# Side-chain swaps in a minibinder against ribosomal protein bL21

The target was the bacterial large ribosomal subunit protein bL21.

Target sequence: MEFAVIKTGGKQYKVSVGDSVNIEKMRGEFKEGDKITFDKVLLVDNGKDTTTIGTPYIDGAKVEAVLEKIGRAKKVIVIKYKQKSRYFKKNGHRQPFFKVKIAAIV

Starting binder sequence: EEEEEEELEEILEEVDIAIELIEFLIDYMKEASRKRKRQLVALLKEYIRYWFDKANEEQRKVFNRLMRELMKQLQ

Backbone model:
């Protein structure tokens, strides 16, 4: 299956046409139903025999999406690892997110 | 001086972007056909070489590990 890897909001996302993906909220004025174009595309794989990779972005590649939902993540319930300090999370507020539906990899 | 430091930081950030993508692709190819693995290994060897020259010492250590993991895919 064809996919792309995009970078938005400091994170990388593997996306395919038809996916709904939760991403970090983008700056600007947006409403549900808006079309969003991602132009920071790191990689496109055609799902068969061809992979294109950028340095770091593929010139001219785009991923088109539709904004489905603007929301905030629910408060995270903290899971304890009391005897191991690998448990350093900043919890206590809800992260805003965009849920987007991937329409095309161009 | 300050402009040079900002350019270096941008380059090192781009190297980190590349490292993350390589780690994803190594995991991704574990389930790929042998033909597909060979294609991706060839691609990633050149990609690593490209970024290695721009990397700092710590990033180069990461690339050395990634190259070893990449070569294991052909076994």
């Amino acid at each position: 299956m064809e996919f792309a890897v995009i970078k938005t909001g400091g994170k990388q996302y593997k996306v395919s046409v038809g996916d709904s993906v939760n991403i970090e909220k983008m700056r600007g004025e947006f409403k549900e139903g808006d079309k969003i174009t991602f132009d920071k595309v790191l990689l496109v794989d055609n799902g068969k025999d061809t992979t294109t990779i950028g340095t770091p972005y593929i010139d001219g590649a785009k991923v088109e999406a539709v904004l489905e939902k603007i929301g905030r993540a629910k408060k995270v319930i903290v899971i304890k690892y009391k005897q191991k300090s690998r448990y350093f999370k900043k919890n206590g507020h809800r992260q805003p997110f965009f849920k987007v539906k991937i329409a095309a990899i161009v | 001086e300050e402009e040079e430091e900002e350019e270096l930081e941008e380059i090192l950030e781009e190297v980190d972007i590349a490292i993350e993508l390589i780690e994803f692709l190594i995991d991704y190819m574990k389930e790929a056909s042998r033909k597909r693995k060979r294609q991706l290994v060839a691609l990633l060897k050149e990609y690593i070489r490209y970024w290695f020259d721009k990397a700092n010492e710590e990033q180069r250590k990461v690339f050395n590990r990634l190259m070893r993991e990449l070569m294991k895919q052909l076994q």

All structures and changes in binding described here were predicted by computation, not measured.

## L21I

Leu21, in the binder's first helix, lay against the target's Val5, Leu43 and Ile53. The L21I swap was predicted to disfavor binding and was dropped. Isoleucine kept Ile53 and reached the target's Leu42 but lost the other two partners. Branching close to the backbone probably fitted this hydrophobic patch less well.

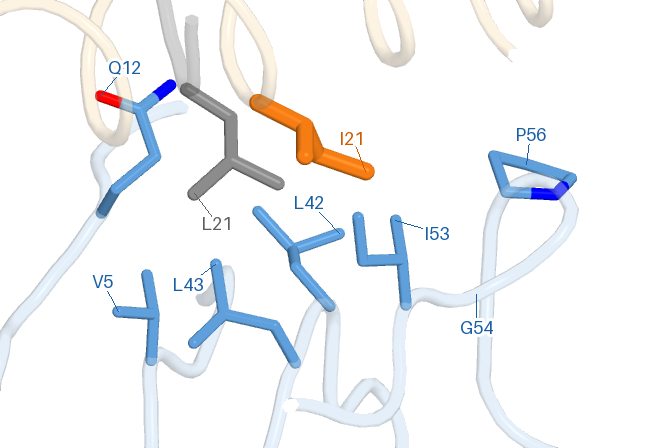
L21I near the target's Val5, Leu42, Leu43 and Ile53, with the old side chain gray, the new one orange and target residues blue. The close-ups each come from a single predicted structure, whose polar contacts are dashed; the text goes by what most predictions agree on, which may be fewer bonds.

## L40G

Leu40, in the binder's second helix, only grazed the target's Thr51. The predicted result of L40G was a large setback, and leucine stayed. Glycine made no lasting target contact. So small a loss hardly explained the outcome, but glycine may have destabilized the helix or its packing within the binder.

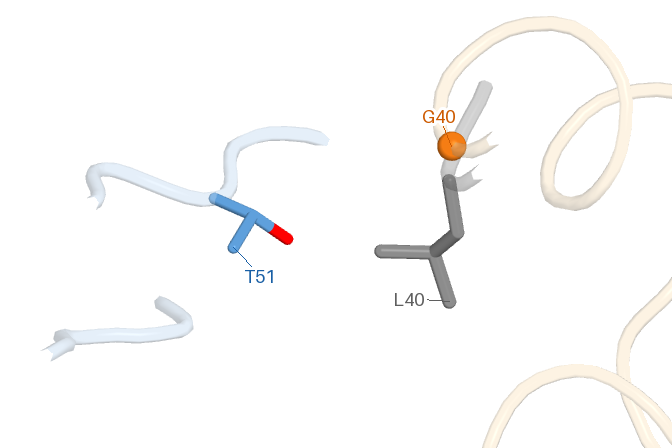
L40G beside the target's Thr51.

## E14I

Glu14, in the binder's first helix, rested against the target's Pro56. Predicted binding for the E14I variant was far weaker than for the best design so far, and the swap was discarded. Isoleucine still met Pro56, so the contacts offered no explanation. The position may have been exposed enough to need a polar side chain.

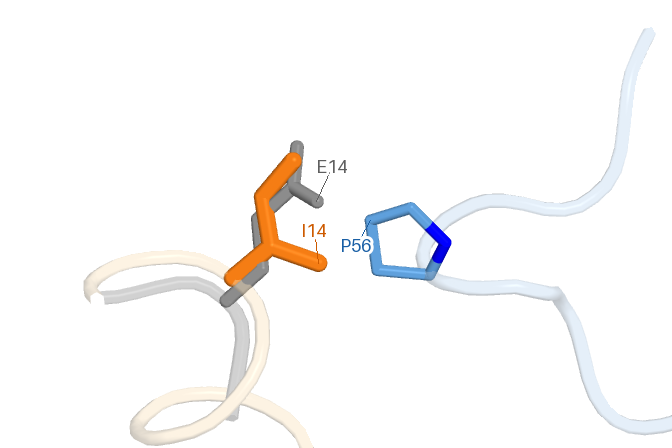
E14I beside the target's Pro56.

## R36K

Arg36, in the binder's second helix, formed a salt bridge with the target's Asp45 and a hydrogen bond to its Thr51. R36K was predicted to favor binding, and the variant became the best design so far. Lysine kept the salt bridge but gave up the hydrogen bond. Its compact charged tip may have suited Asp45 better, although the contacts alone did not account for the gain.

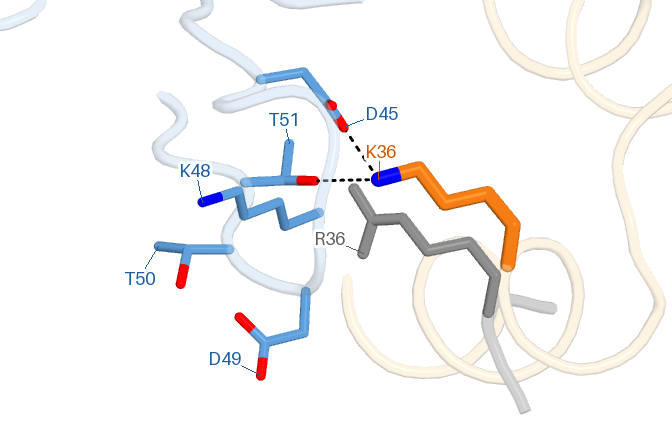
R36K with the target's Asp45, Lys48 and Thr51.

## L21M

The binder's Leu21 now touched the target's Val5 and Ile53. L21M amounted to a large predicted setback and was not kept. Methionine retained both partners and added the target's Leu42 and Leu43, while the binder's Ile17 lost a backbone hydrogen bond to the target's Gln12, as it had with L21I. Both replacements may have disturbed the seating of the helix, which extra contacts did not offset.

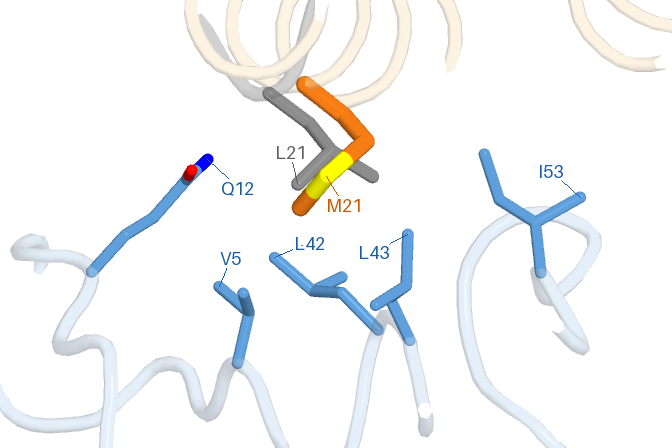
L21M among the target's Val5, Gln12, Leu42, Leu43 and Ile53.

## F24L

Phe24, in the binder's first helix, lay over the target's strand residues Val5 and Lys14. Modelled binding was stronger with F24L, which was carried forward alongside R36K. Leucine kept both contacts and added the target's Gln12. Elsewhere, the binder's Leu21 reached the target's Leu42, and its Lys36 gained a hydrogen bond to the backbone of the target's Lys48. A smaller hydrophobic side chain probably let the binder settle more snugly.

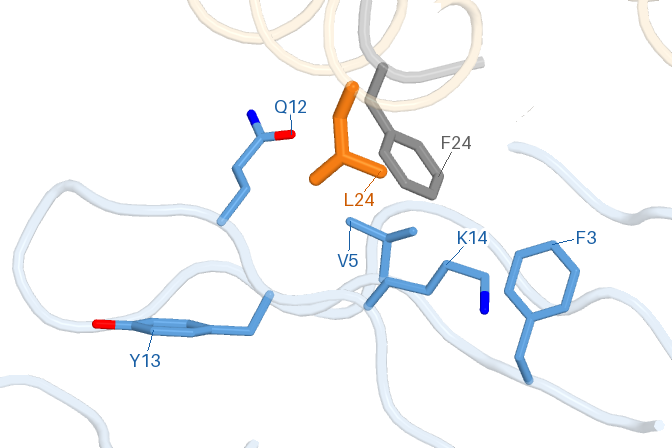
F24L with the target's Val5, Gln12 and Lys14.

## Y28V

Tyr28, further along the binder's first helix, contacted the target's Phe3 and Lys14. Y28V had a neutral influence on predicted binding, so tyrosine remained. Valine touched only Lys14, but the binder's Leu25 picked up Phe3, which may have compensated for the missing ring.

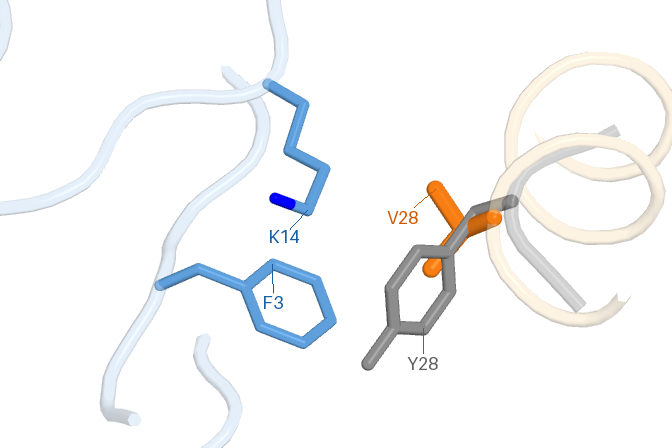
Y28V beside the target's Phe3 and Lys14.

## Y50M

Tyr50, in the binder's second helix, leaned on Thr55 in a target loop. Y50M was a large setback in the prediction and was set aside. Methionine scarcely reached Thr55, and the binder's Glu14, Ile17 and Trp51 lost contact with the target's Pro56, Leu42 and Thr55, respectively. The rigid ring may have braced this end of the interface for both helices.

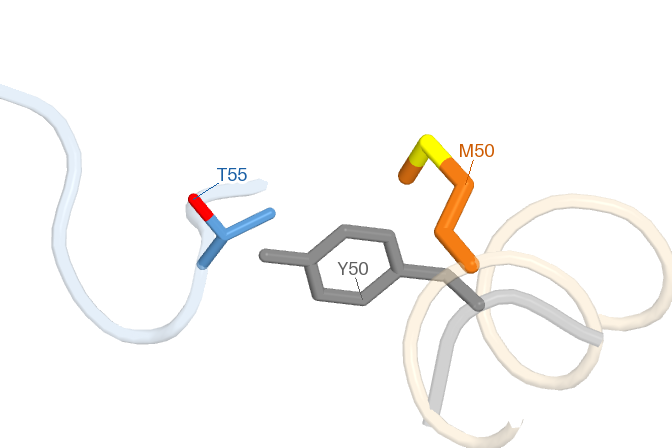
Y50M beside the target's Thr55.

## L25M

Leu25, in the binder's first helix, touched the target's Leu43. Predicted binding for L25M was level with the best design so far, which stood unchanged. Methionine kept that contact and added the target's Phe3, while the binder's Leu21 also reached the target's Leu43. Either hydrophobic side chain apparently covered this spot adequately.

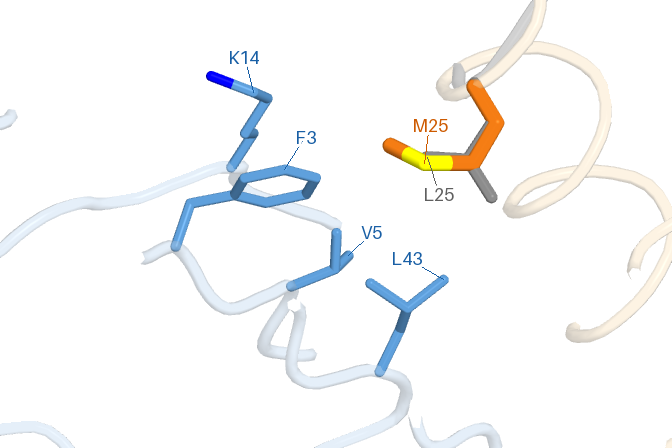
L25M near the target's Phe3 and Leu43.

## E20D

Glu20, in the binder's first helix, lay alongside the target's Gln12. E20D was predicted to have little influence on binding and was not adopted. The shorter aspartate kept the charge but only brushed Gln12, suggesting that close contact here contributed little.

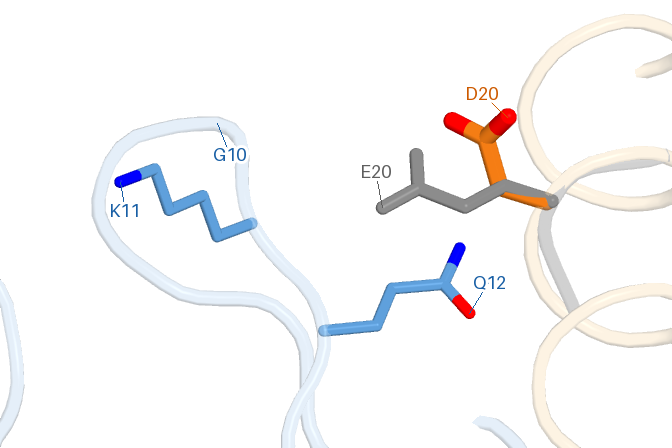
E20D near the target's Gly10, Lys11 and Gln12.

## E14Q

The binder's Glu14, still against the target's Pro56, was replaced by its uncharged counterpart. The computed result for E14Q was a neutral change, and glutamate was retained. Glutamine preserved the contact. Together with E14I, this suggested that polarity or side-chain shape mattered more than charge.

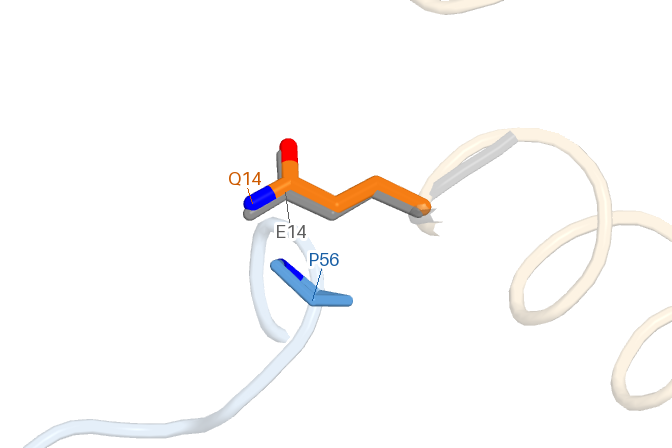
E14Q beside the target's Pro56.

## Y47F

Tyr47, in the binder's second helix, sat against the target's Ile53. Expected binding for Y47F matched the best design so far, and tyrosine stayed. Phenylalanine made the same contact, so the ring probably did the work and the hydroxyl was dispensable.

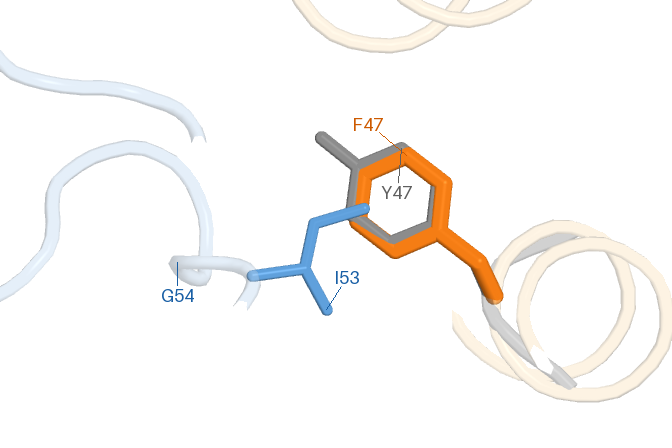
Y47F near the target's Ile53 and Gly54.

## L24A

The binder's Leu24 spanned the target's Val5, Gln12 and Lys14. L24A was predicted to disfavor binding and was abandoned. Alanine held none of these contacts steadily, and the binder's Leu21 lost the target's Leu42. The site appeared to prefer an intermediate size, with phenylalanine too bulky and alanine too small.

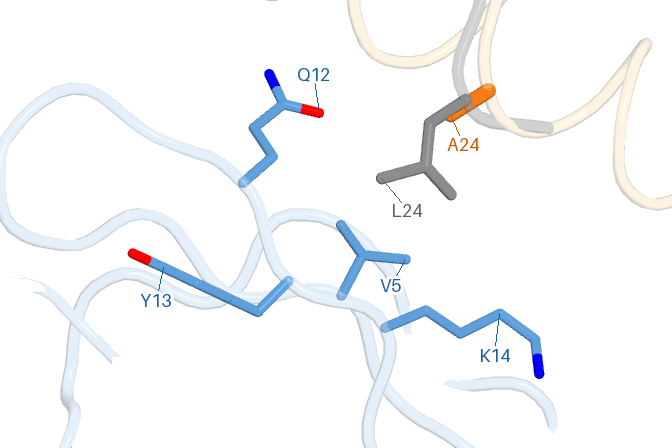
L24A with the target's Val5, Gln12 and Lys14.

## Q39W

Gln39, in the binder's second helix, made only glancing contact with the target's loop residues Lys48 and Asp49. Q39W was a predicted setback and went no further. Tryptophan formed a hydrogen bond to the target's Thr51, but the binder's Lys36 lost its bond to the Lys48 backbone, and its Glu20 lost contact with the target's Gln12. The large ring may have crowded this polar loop.

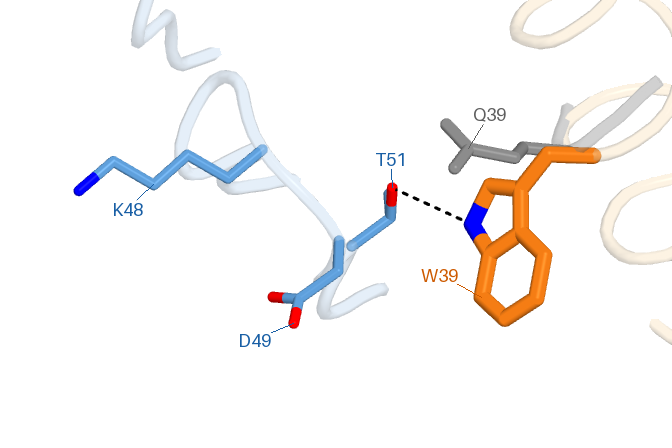
Q39W near the target's Lys48, Asp49 and Thr51.

## L21Y

The binder's Leu21 by now contacted the target's Val5, Leu42 and Ile53 and had a backbone hydrogen bond to its Gln12. Predicted binding for L21Y was far below that of the best design so far, so leucine was kept. The complex could not be modelled reliably, leaving the new contacts unknown. Tyrosine was probably too large for a site where even isoleucine and methionine had fared poorly.

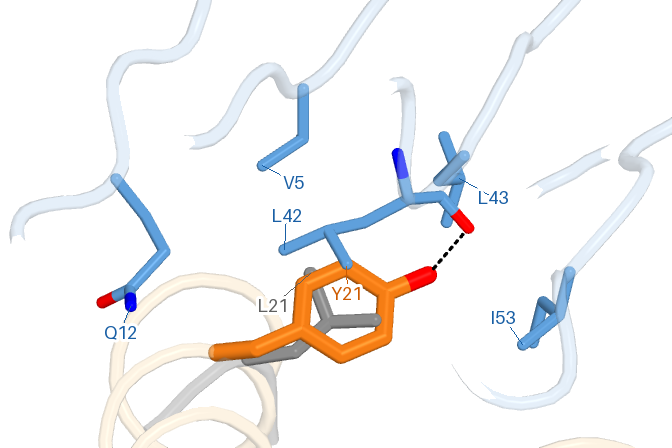
L21Y with the target's Val5, Gln12, Leu42, Leu43 and Ile53.

## Y28Q

The binder's Tyr28 still lay against the target's Phe3 and Lys14. Y28Q was predicted to disfavor binding strongly and was discarded. Glutamine kept only Phe3, and the binder shifted on the target. Despite some new contacts, the binder's Glu14, Leu21 and Leu24 lost their links to the target's Pro56, Gln12 and Val5, respectively. Since valine had been tolerated, the position probably needed a hydrophobic surface, though not necessarily a ring.

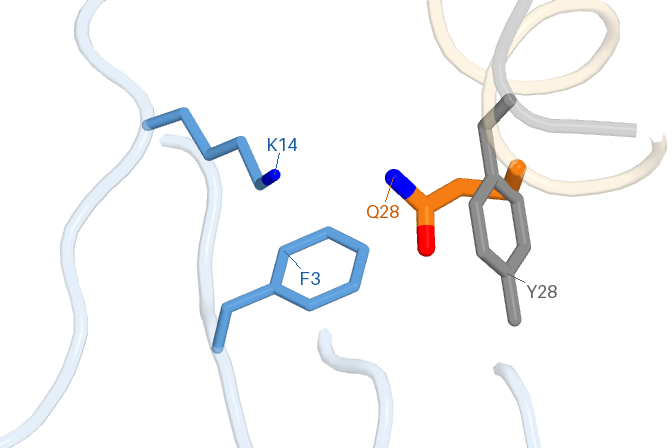
Y28Q near the target's Phe3 and Lys14, with the old binder superimposed on the new pose.

## The design with R36K and F24L

The best design overall carried R36K and F24L. Its interface was modelled with confidence, and its predicted binding was far better than that of the starting design.

Final binder sequence: EEEEEEELEEILEEVDIAIELIELLIDYMKEASRKKKRQLVALLKEYIRYWFDKANEEQRKVFNRLMRELMKQLQ

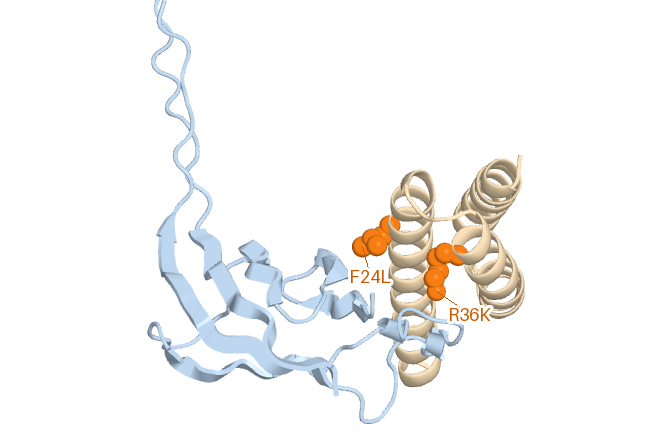
The final complex, with the target pale blue, the binder pale orange and the side chains changed from the start as orange spheres.

## What the target wanted from a binder

The predictions favored well-fitted hydrophobic side chains from the binder's first helix against the target's strands. Leucine was preferred at position 21, facing the target's Val5, Leu42 and Ile53, and at position 24, facing its Val5, Gln12 and Lys14. Position 25 accepted leucine or methionine, and position 28 tyrosine or valine. Position 14 did best with glutamate or glutamine, while position 20 took either acidic residue.

On the binder's second helix, the predictions favored lysine at 36 opposite the target's Asp45, tyrosine or phenylalanine at 47 against its Ile53, and tyrosine at 50 against its Thr55. The binder's Ile17, Leu43 and Trp51 also lined the interface but were never varied.

The predictions argued against replacing the binder's Leu21, shrinking position 24 to alanine or removing the ring at 50. They also disfavored isoleucine at 14, glutamine at 28, tryptophan at 39 and glycine at 40. Additional contacts alone were a poor guide to predicted binding, and a side chain that hardly met the target could still matter greatly.